Mutating a minibinder against a hydrogenase maturation protease

The only tryptophan in this gammaproteobacterial hydrogenase maturation protease sits on a helix, in a site that also takes in a strand, several loops and other helices. A 70-residue minibinder against this target was put through successive mutations, each variant built on the best design so far, called the baseline. All structures and binding outcomes here were computer predictions, and none was measured.

Target sequence: MRVIGVGSPFGADRAGWLAIEHLQGCQLEDCELVKLDRPGSGLLNYLRDADQVVLIDALKSAGRAGEVSQISREALAQCHELTSSHGFGVSEALALADQLGELPPQVSLLGIHVGDDQNGPPSLDVVSLEQQLQILLTGK

Starting binder sequence: SAAIEALRRRIREADRAYYDPRRAARRGRGGFVIVPLSPEERAAQEALDRELLAEYHLLLRMQEEERQQQ

Target residues are always labelled as such, and all others belong to the binder. The starting design could not be placed reliably on the target, so its residues had no contacts to describe.

Variant 1. I34→L exchanged one aliphatic side chain for its isomer in the binder's strand. Predicted affinity hardly moved, and the baseline stayed. The binder still had no settled position on the target.

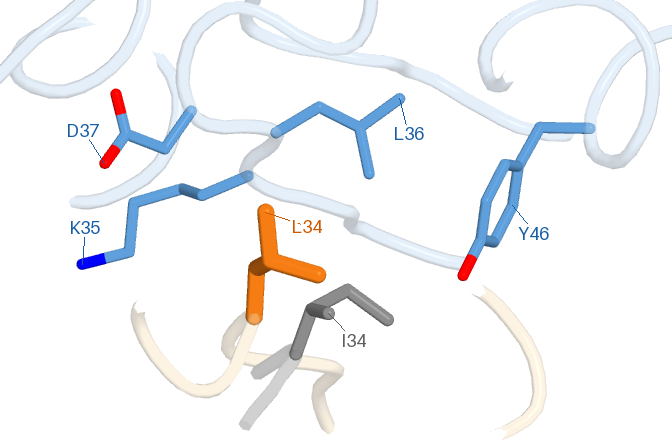
I34→L with the old side chain in gray, the new one in orange, and target K35, L36, D37 and Y46 in blue. The close-ups each come from a single predicted structure, whose polar contacts are dashed; some don't hold up in repeat predictions, and the text doesn't count them.

Variant 2. Y19→F removed a hydroxyl from the first helix. The predicted effect was neutral, and the mutation was not kept. F19 lay against target P39, G42 and Y46, a plausible setting for an aromatic ring, though it brought no advantage.

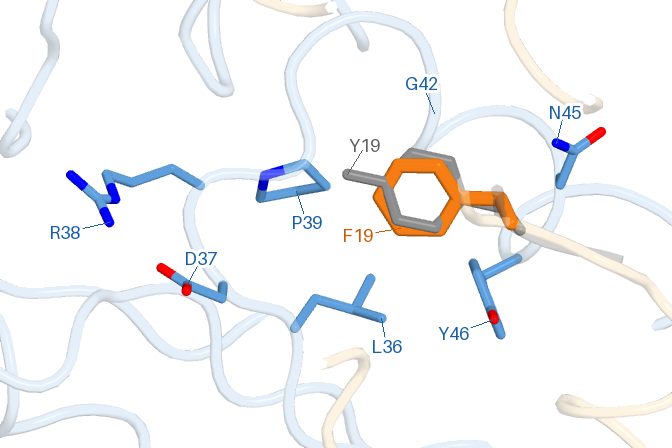
Y19→F with target P39, G42, N45 and Y46.

Variant 3. D49→F replaced a small acid in the second helix with an aromatic ring. The calculation disfavored it, so D49 remained. Neither design had a dependable pose, leaving no contacts to explain the difference.

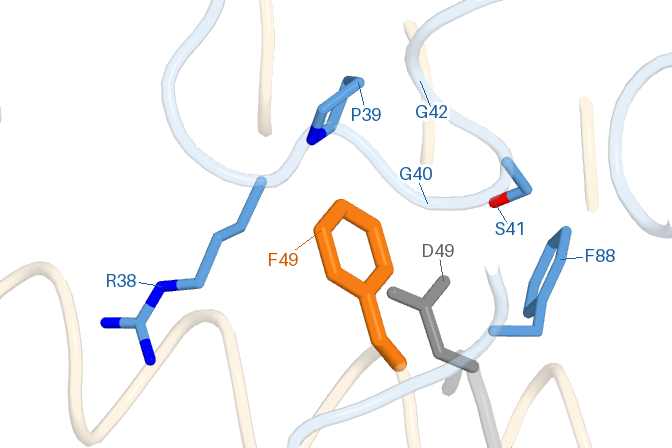
D49→F with target P39, G40, S41 and F88.

Variant 4. F32→V + L52→T shrank a loop residue just before the strand and made a second-helix position more polar. Predicted affinity was about level, and neither mutation was retained. V32 met target I20, Q24 and K35, while T52 rested on target F88.

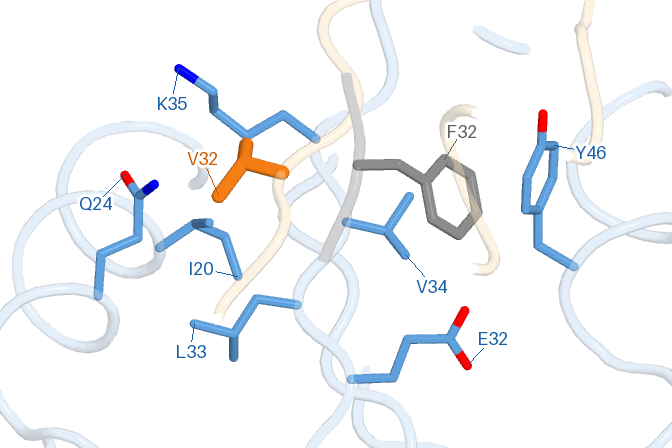
F32→V with target I20, Q24, L33 and K35.

Variant 5. Y19→E + D49→E + L53→F altered both helices. The calculation showed no real preference, and the starting design remained the baseline. E19 only grazed target N45. E49 hydrogen-bonded to the backbone of target S41, and both E49 and F53 leaned on target F88.

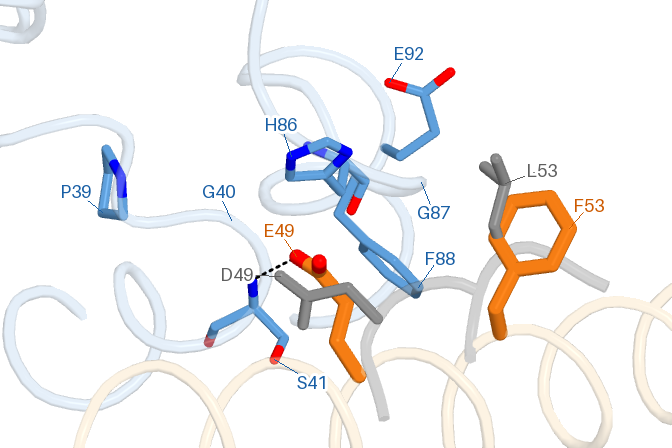
D49→E + L53→F with target S41, G87, F88 and E92.

Variant 6. D15→L swapped an acid in the first helix for a nonpolar residue of similar shape. Predicted affinity rose sharply, and this became the baseline. The binder now had a defined pose, with both helices and the strand engaged, yet L15 itself made only light contact with target S41, L44 and L100. The benefit may have come from removing a charge that would be costly to bury near those leucines. Leucine also suits a helix better than aspartate does.

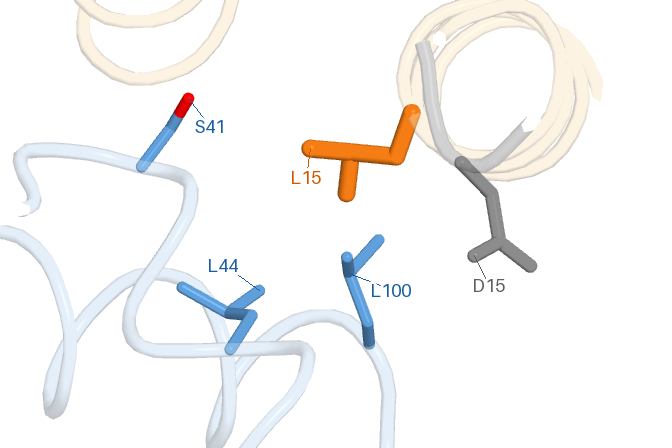
D15→L with target S41, L44 and L100, the old binder overlaid on the new pose.

Variant 7. F32→D put an acid in place of a loop residue that packed against target I20, Q24 and K35 and shared a backbone hydrogen bond with target L33. Predicted affinity changed little, and the baseline held. D32 kept only a glancing contact with target K35, while binder R16 came near the similarly charged target R48. The ring at position 32 appeared dispensable despite its contacts.

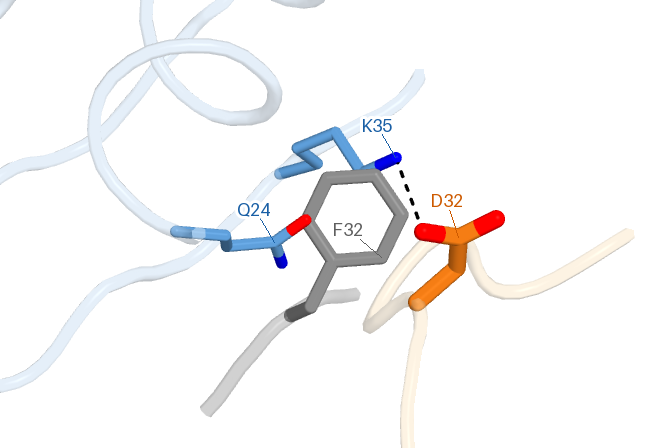
F32→D with target Q24 and K35, the old binder overlaid on the new pose.

Variant 8. I11→Y + R26→Q changed a first-helix residue nestled against target L96 and L100, along with a loop residue that had no lasting contact. The predicted effect was strongly negative, and both were discarded. The binder lost its defined pose. A large, polar-tipped ring might fit poorly against those leucines, although this variant could not separate the two mutations.

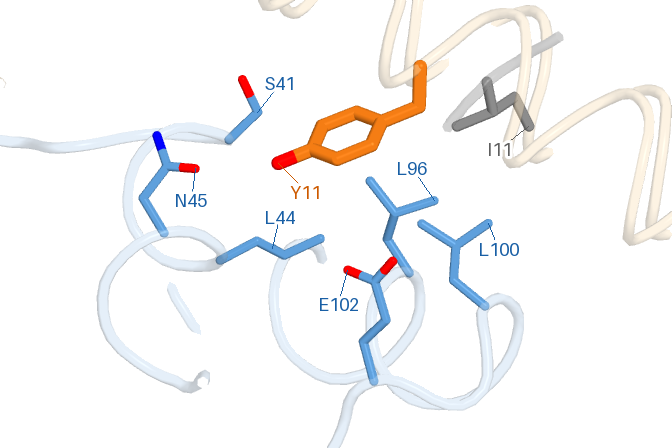
I11→Y with target L44, L96, L100 and E102.

Variant 9. F32→N + V33→S + L52→P reached across the loop, strand and second helix. F32 and V33 had made backbone hydrogen bonds with target L33 and K35 respectively, and L52 had brushed target S41, F88 and L96. The calculation heavily disfavored the set, which was dropped. No reliable pose remained. Proline within a helix was a natural suspect because it interrupts backbone hydrogen bonding, but the other mutations could also have weakened the strand pairing.

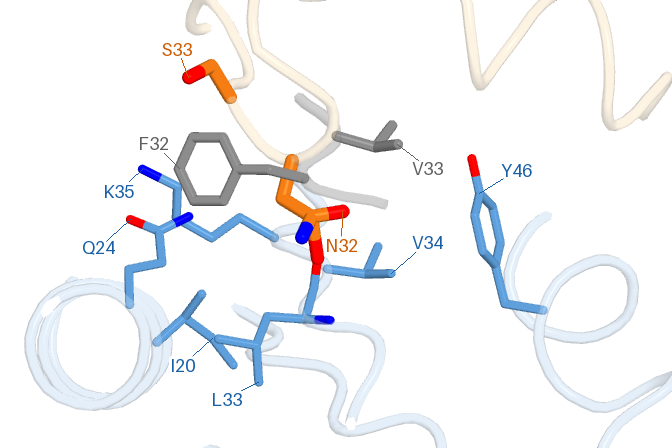
F32→N + V33→S with target Q24, L33, V34 and K35.

Variant 10. I11→F alone enlarged the first-helix residue that sat against target L96 and L100. Predicted affinity fell steeply, so I11 stayed. F11 still reached both leucines, L15 gained packing with target L44, and R42 bonded to the backbone of target D37, so the contacts did not explain the loss. Together with variant 8, this suggested that an aromatic ring was the wrong size or shape here.

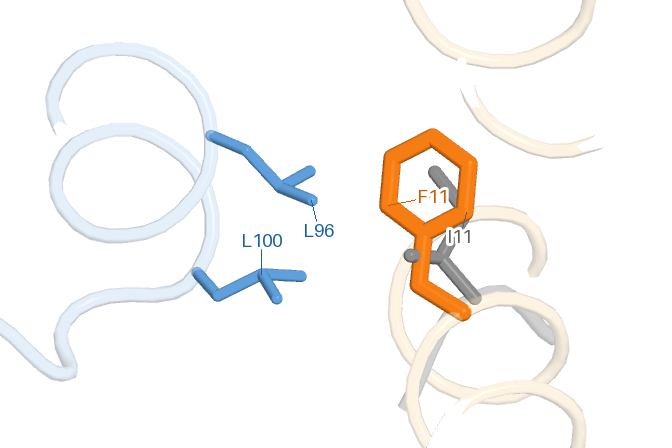
I11→F with target L96 and L100.

Variant 11. F32→V, now on its own, trimmed the loop side chain lying on target I20, Q24 and K35. The predicted effect was negligible, and the baseline was unchanged. V32 kept those neighbors but lacked the backbone bond to target L33. Elsewhere, R42 bonded to the backbone of target D37, and R16 approached the positive target R48. Again, the ring seemed unnecessary.

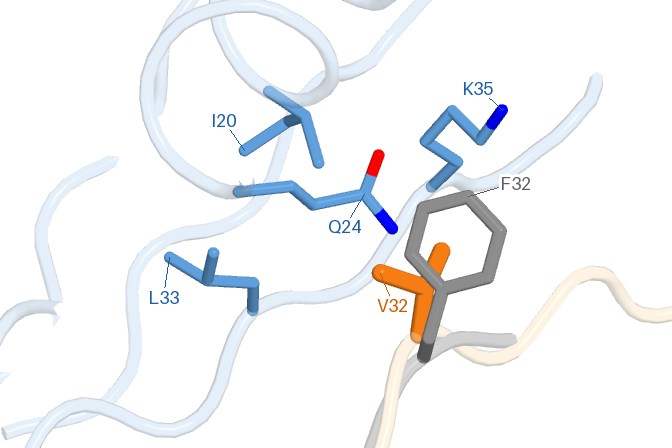
F32→V with target I20, Q24, L33 and K35.

Variant 12. R12→N + Q63→N shortened a side chain in each helix. R12 had formed a salt bridge with target E102, packed against target L100 and hydrogen-bonded to that leucine's backbone. Q63 had hydrogen-bonded to target Q99. The pair was strongly disfavored by the calculation and was set aside. N63 preserved its bond and R22 gained contact with target P39, but N12 merely skimmed target R48 and E102. Losing arginine's reach and charge was the likelier cause, though it was not tested alone.

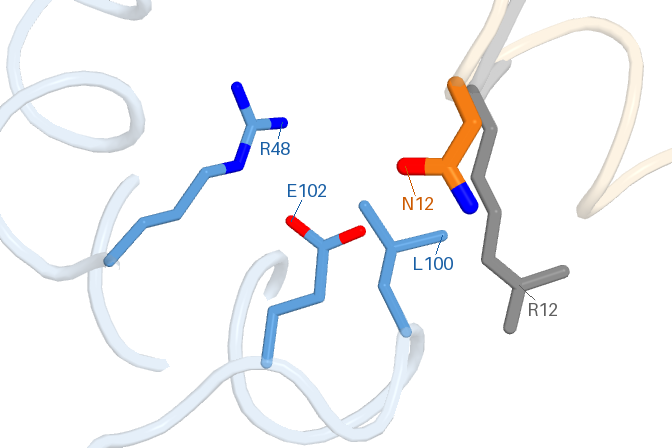
R12→N with target R48, L100 and E102.

Variant 13. L53→I moved the branch point of a second-helix side chain that rested on target E92. Predicted affinity fell, and leucine was retained. I53 lay on target F88 instead, P21 and I34 picked up target Y46, and R42 bonded to the backbone of target D37. These added contacts did not account for the decline. Isoleucine branches close to the backbone, which may have suited the helix less well.

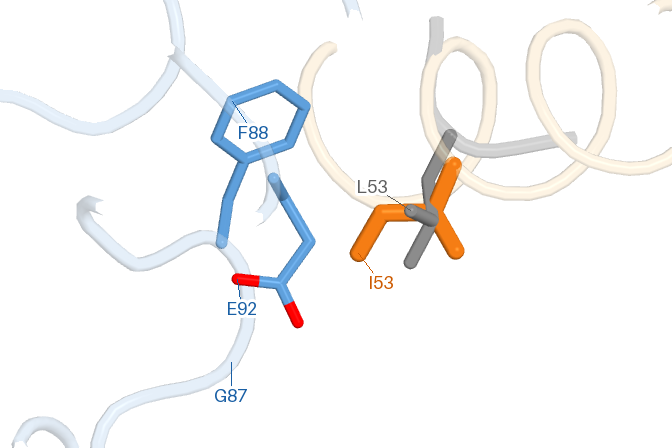
L53→I with target G87, F88 and E92.

Variant 14. F32→V + L48→F shrank the loop residue on target I20, Q24 and K35 and enlarged a second-helix residue that just reached target S41. The predicted effect was positive, and both mutations entered the baseline. V32 held the backbone bond to target L33 and packed against target V34, while L52 settled onto target F88 and L96. Since F32→V alone had been neutral, the gain pointed to L48→F or the combination. F48 still only grazed target S41, so its influence may have been indirect.

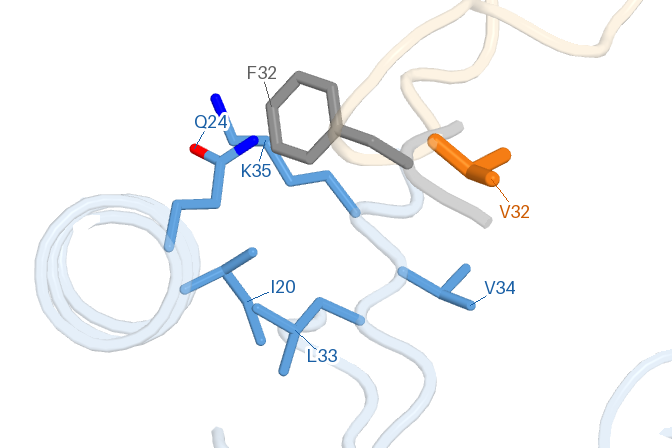
F32→V with target I20, Q24, L33, V34 and K35.

Variant 15. R12→F + Y19→E + V33→A changed the first helix and the strand. R12 had engaged target L100 and E102, and V33 had lightly touched target K35. Y19 had lain across target S41, G42 and N45, hydrogen-bonding to the first two. The calculation disfavored the variant, and it was not kept. F12 retained packing without the salt bridge or hydrogen bond, E19 had no stable partner, and A33 remained marginal. Y56 and L59 also left target Q99. New hydrogen bonds from R22 and R23 apparently could not offset these losses, though no single mutation could be blamed.

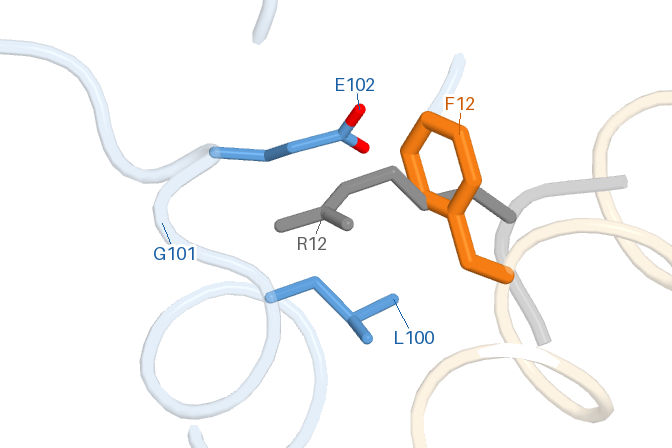
R12→F with target L100, G101 and E102.

Variant 16. E5→D + V33→T shortened a first-helix acid with no regular contact and added a hydroxyl to the strand residue that brushed target K35. Predicted affinity stayed about the same, as did the baseline. D5 remained unengaged, T33 made a backbone hydrogen bond with target K35, and V32 reached target I20, while Y56 lost target Q99. The gains and the loss may have balanced.

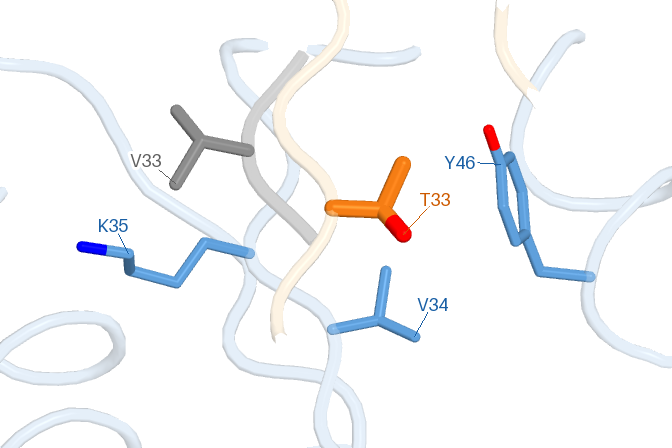
V33→T with target V34, K35 and Y46.

Variant 17. G31→E + L60→F enlarged two lightly engaged residues, the loop glycine near target Q24 and L33 and a second-helix leucine near target Q99. The calculation was essentially indifferent, and neither was adopted. E31 skimmed target L33, and F60 packed against target A95 and Q99. L53 shifted from target E92 to target G87, Y56 moved from target Q99 to target E92, and R12 lost its salt bridge. The interface seemed to have traded one set of contacts for another.

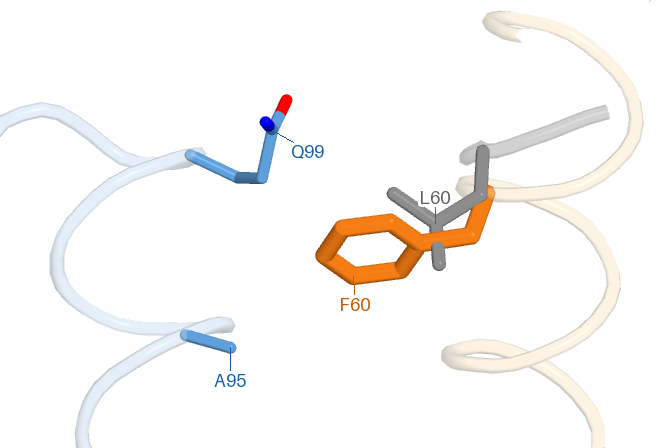
L60→F with target A95 and Q99.

Variant 18. G28→A + V33→T + P36→Q altered the strand and its flanking loops. G28 had no steady partner, while V33 and P36 lightly touched target K35 and D37 respectively. Predicted affinity rose, and all three were kept. A28 remained unengaged, but T33 paired its backbone with target L33 and K35 and packed against target V34. V35 paired with target K35 and D37 and lay on target L36, and Q36 reached target P9 and the tryptophan, W17. Removing proline may have freed the strand to pair further along the target. V33→T had brought no gain in variant 16, but no mutation here was isolated.

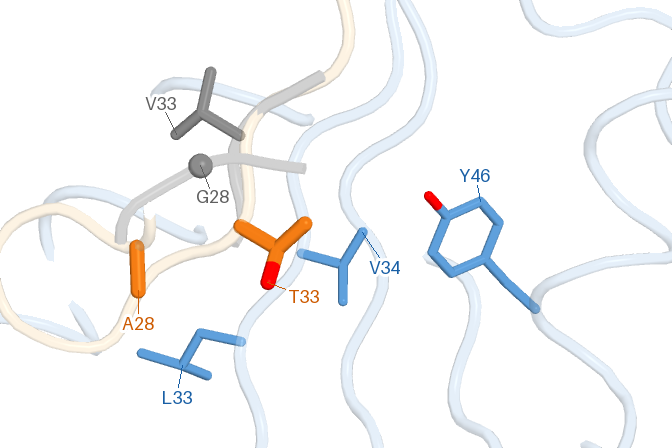
V33→T + G28→A with target L33, V34 and Y46, the old binder overlaid on the new pose.

Variant 18 was the best design overall, carrying D15→L + G28→A + F32→V + V33→T + P36→Q + L48→F. The calculation favored it far above the start and modelled its interface with confidence.

Final binder sequence: SAAIEALRRRIREALRAYYDPRRAARRARGGVTIVQLSPEERAAQEAFDRELLAEYHLLLRMQEEERQQQ

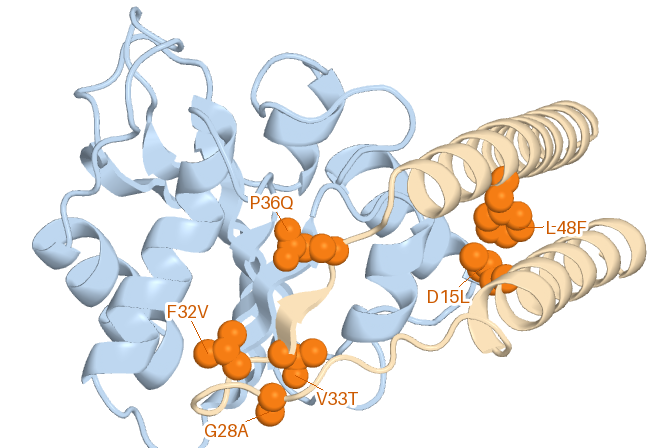
The final complex, with the target in pale blue, the binder in pale orange and side chains that differ from the start as orange spheres.

The predictions favored a binder that laid two helices on this target and paired a strand with it. In the first helix, they preferred leucine to aspartate at position 15 and isoleucine to an aromatic ring at 11, against target L96 and L100. The best design also kept a long, positive R12 for target E102 and a hydrogen-bonding ring, Y19, over target S41, G42 and N45.

Along the strand, the favored arrangement joined the backbones of T33 and V35 to target L33, K35 and D37, with I34 and Q36 against target W17. Position 32 tolerated quite different side chains. In the second helix, polar R42, Q45 and D49 bonded to the target stretch from D37 to S41, while L52, L53 and Y56 covered the nonpolar target F88, A95 and L96. L59 and Q63, with R8 from the first helix, met target Q99.

The predictions argued against aromatic rings at position 11, isoleucine at 53 and, in the starting design, phenylalanine at 49. With less certainty, because the mutations came in groups, they also disfavored replacing R12, putting an acid at 19 once that position was engaged, and placing proline in the second helix. Extra contacts alone were a poor guide to predicted affinity.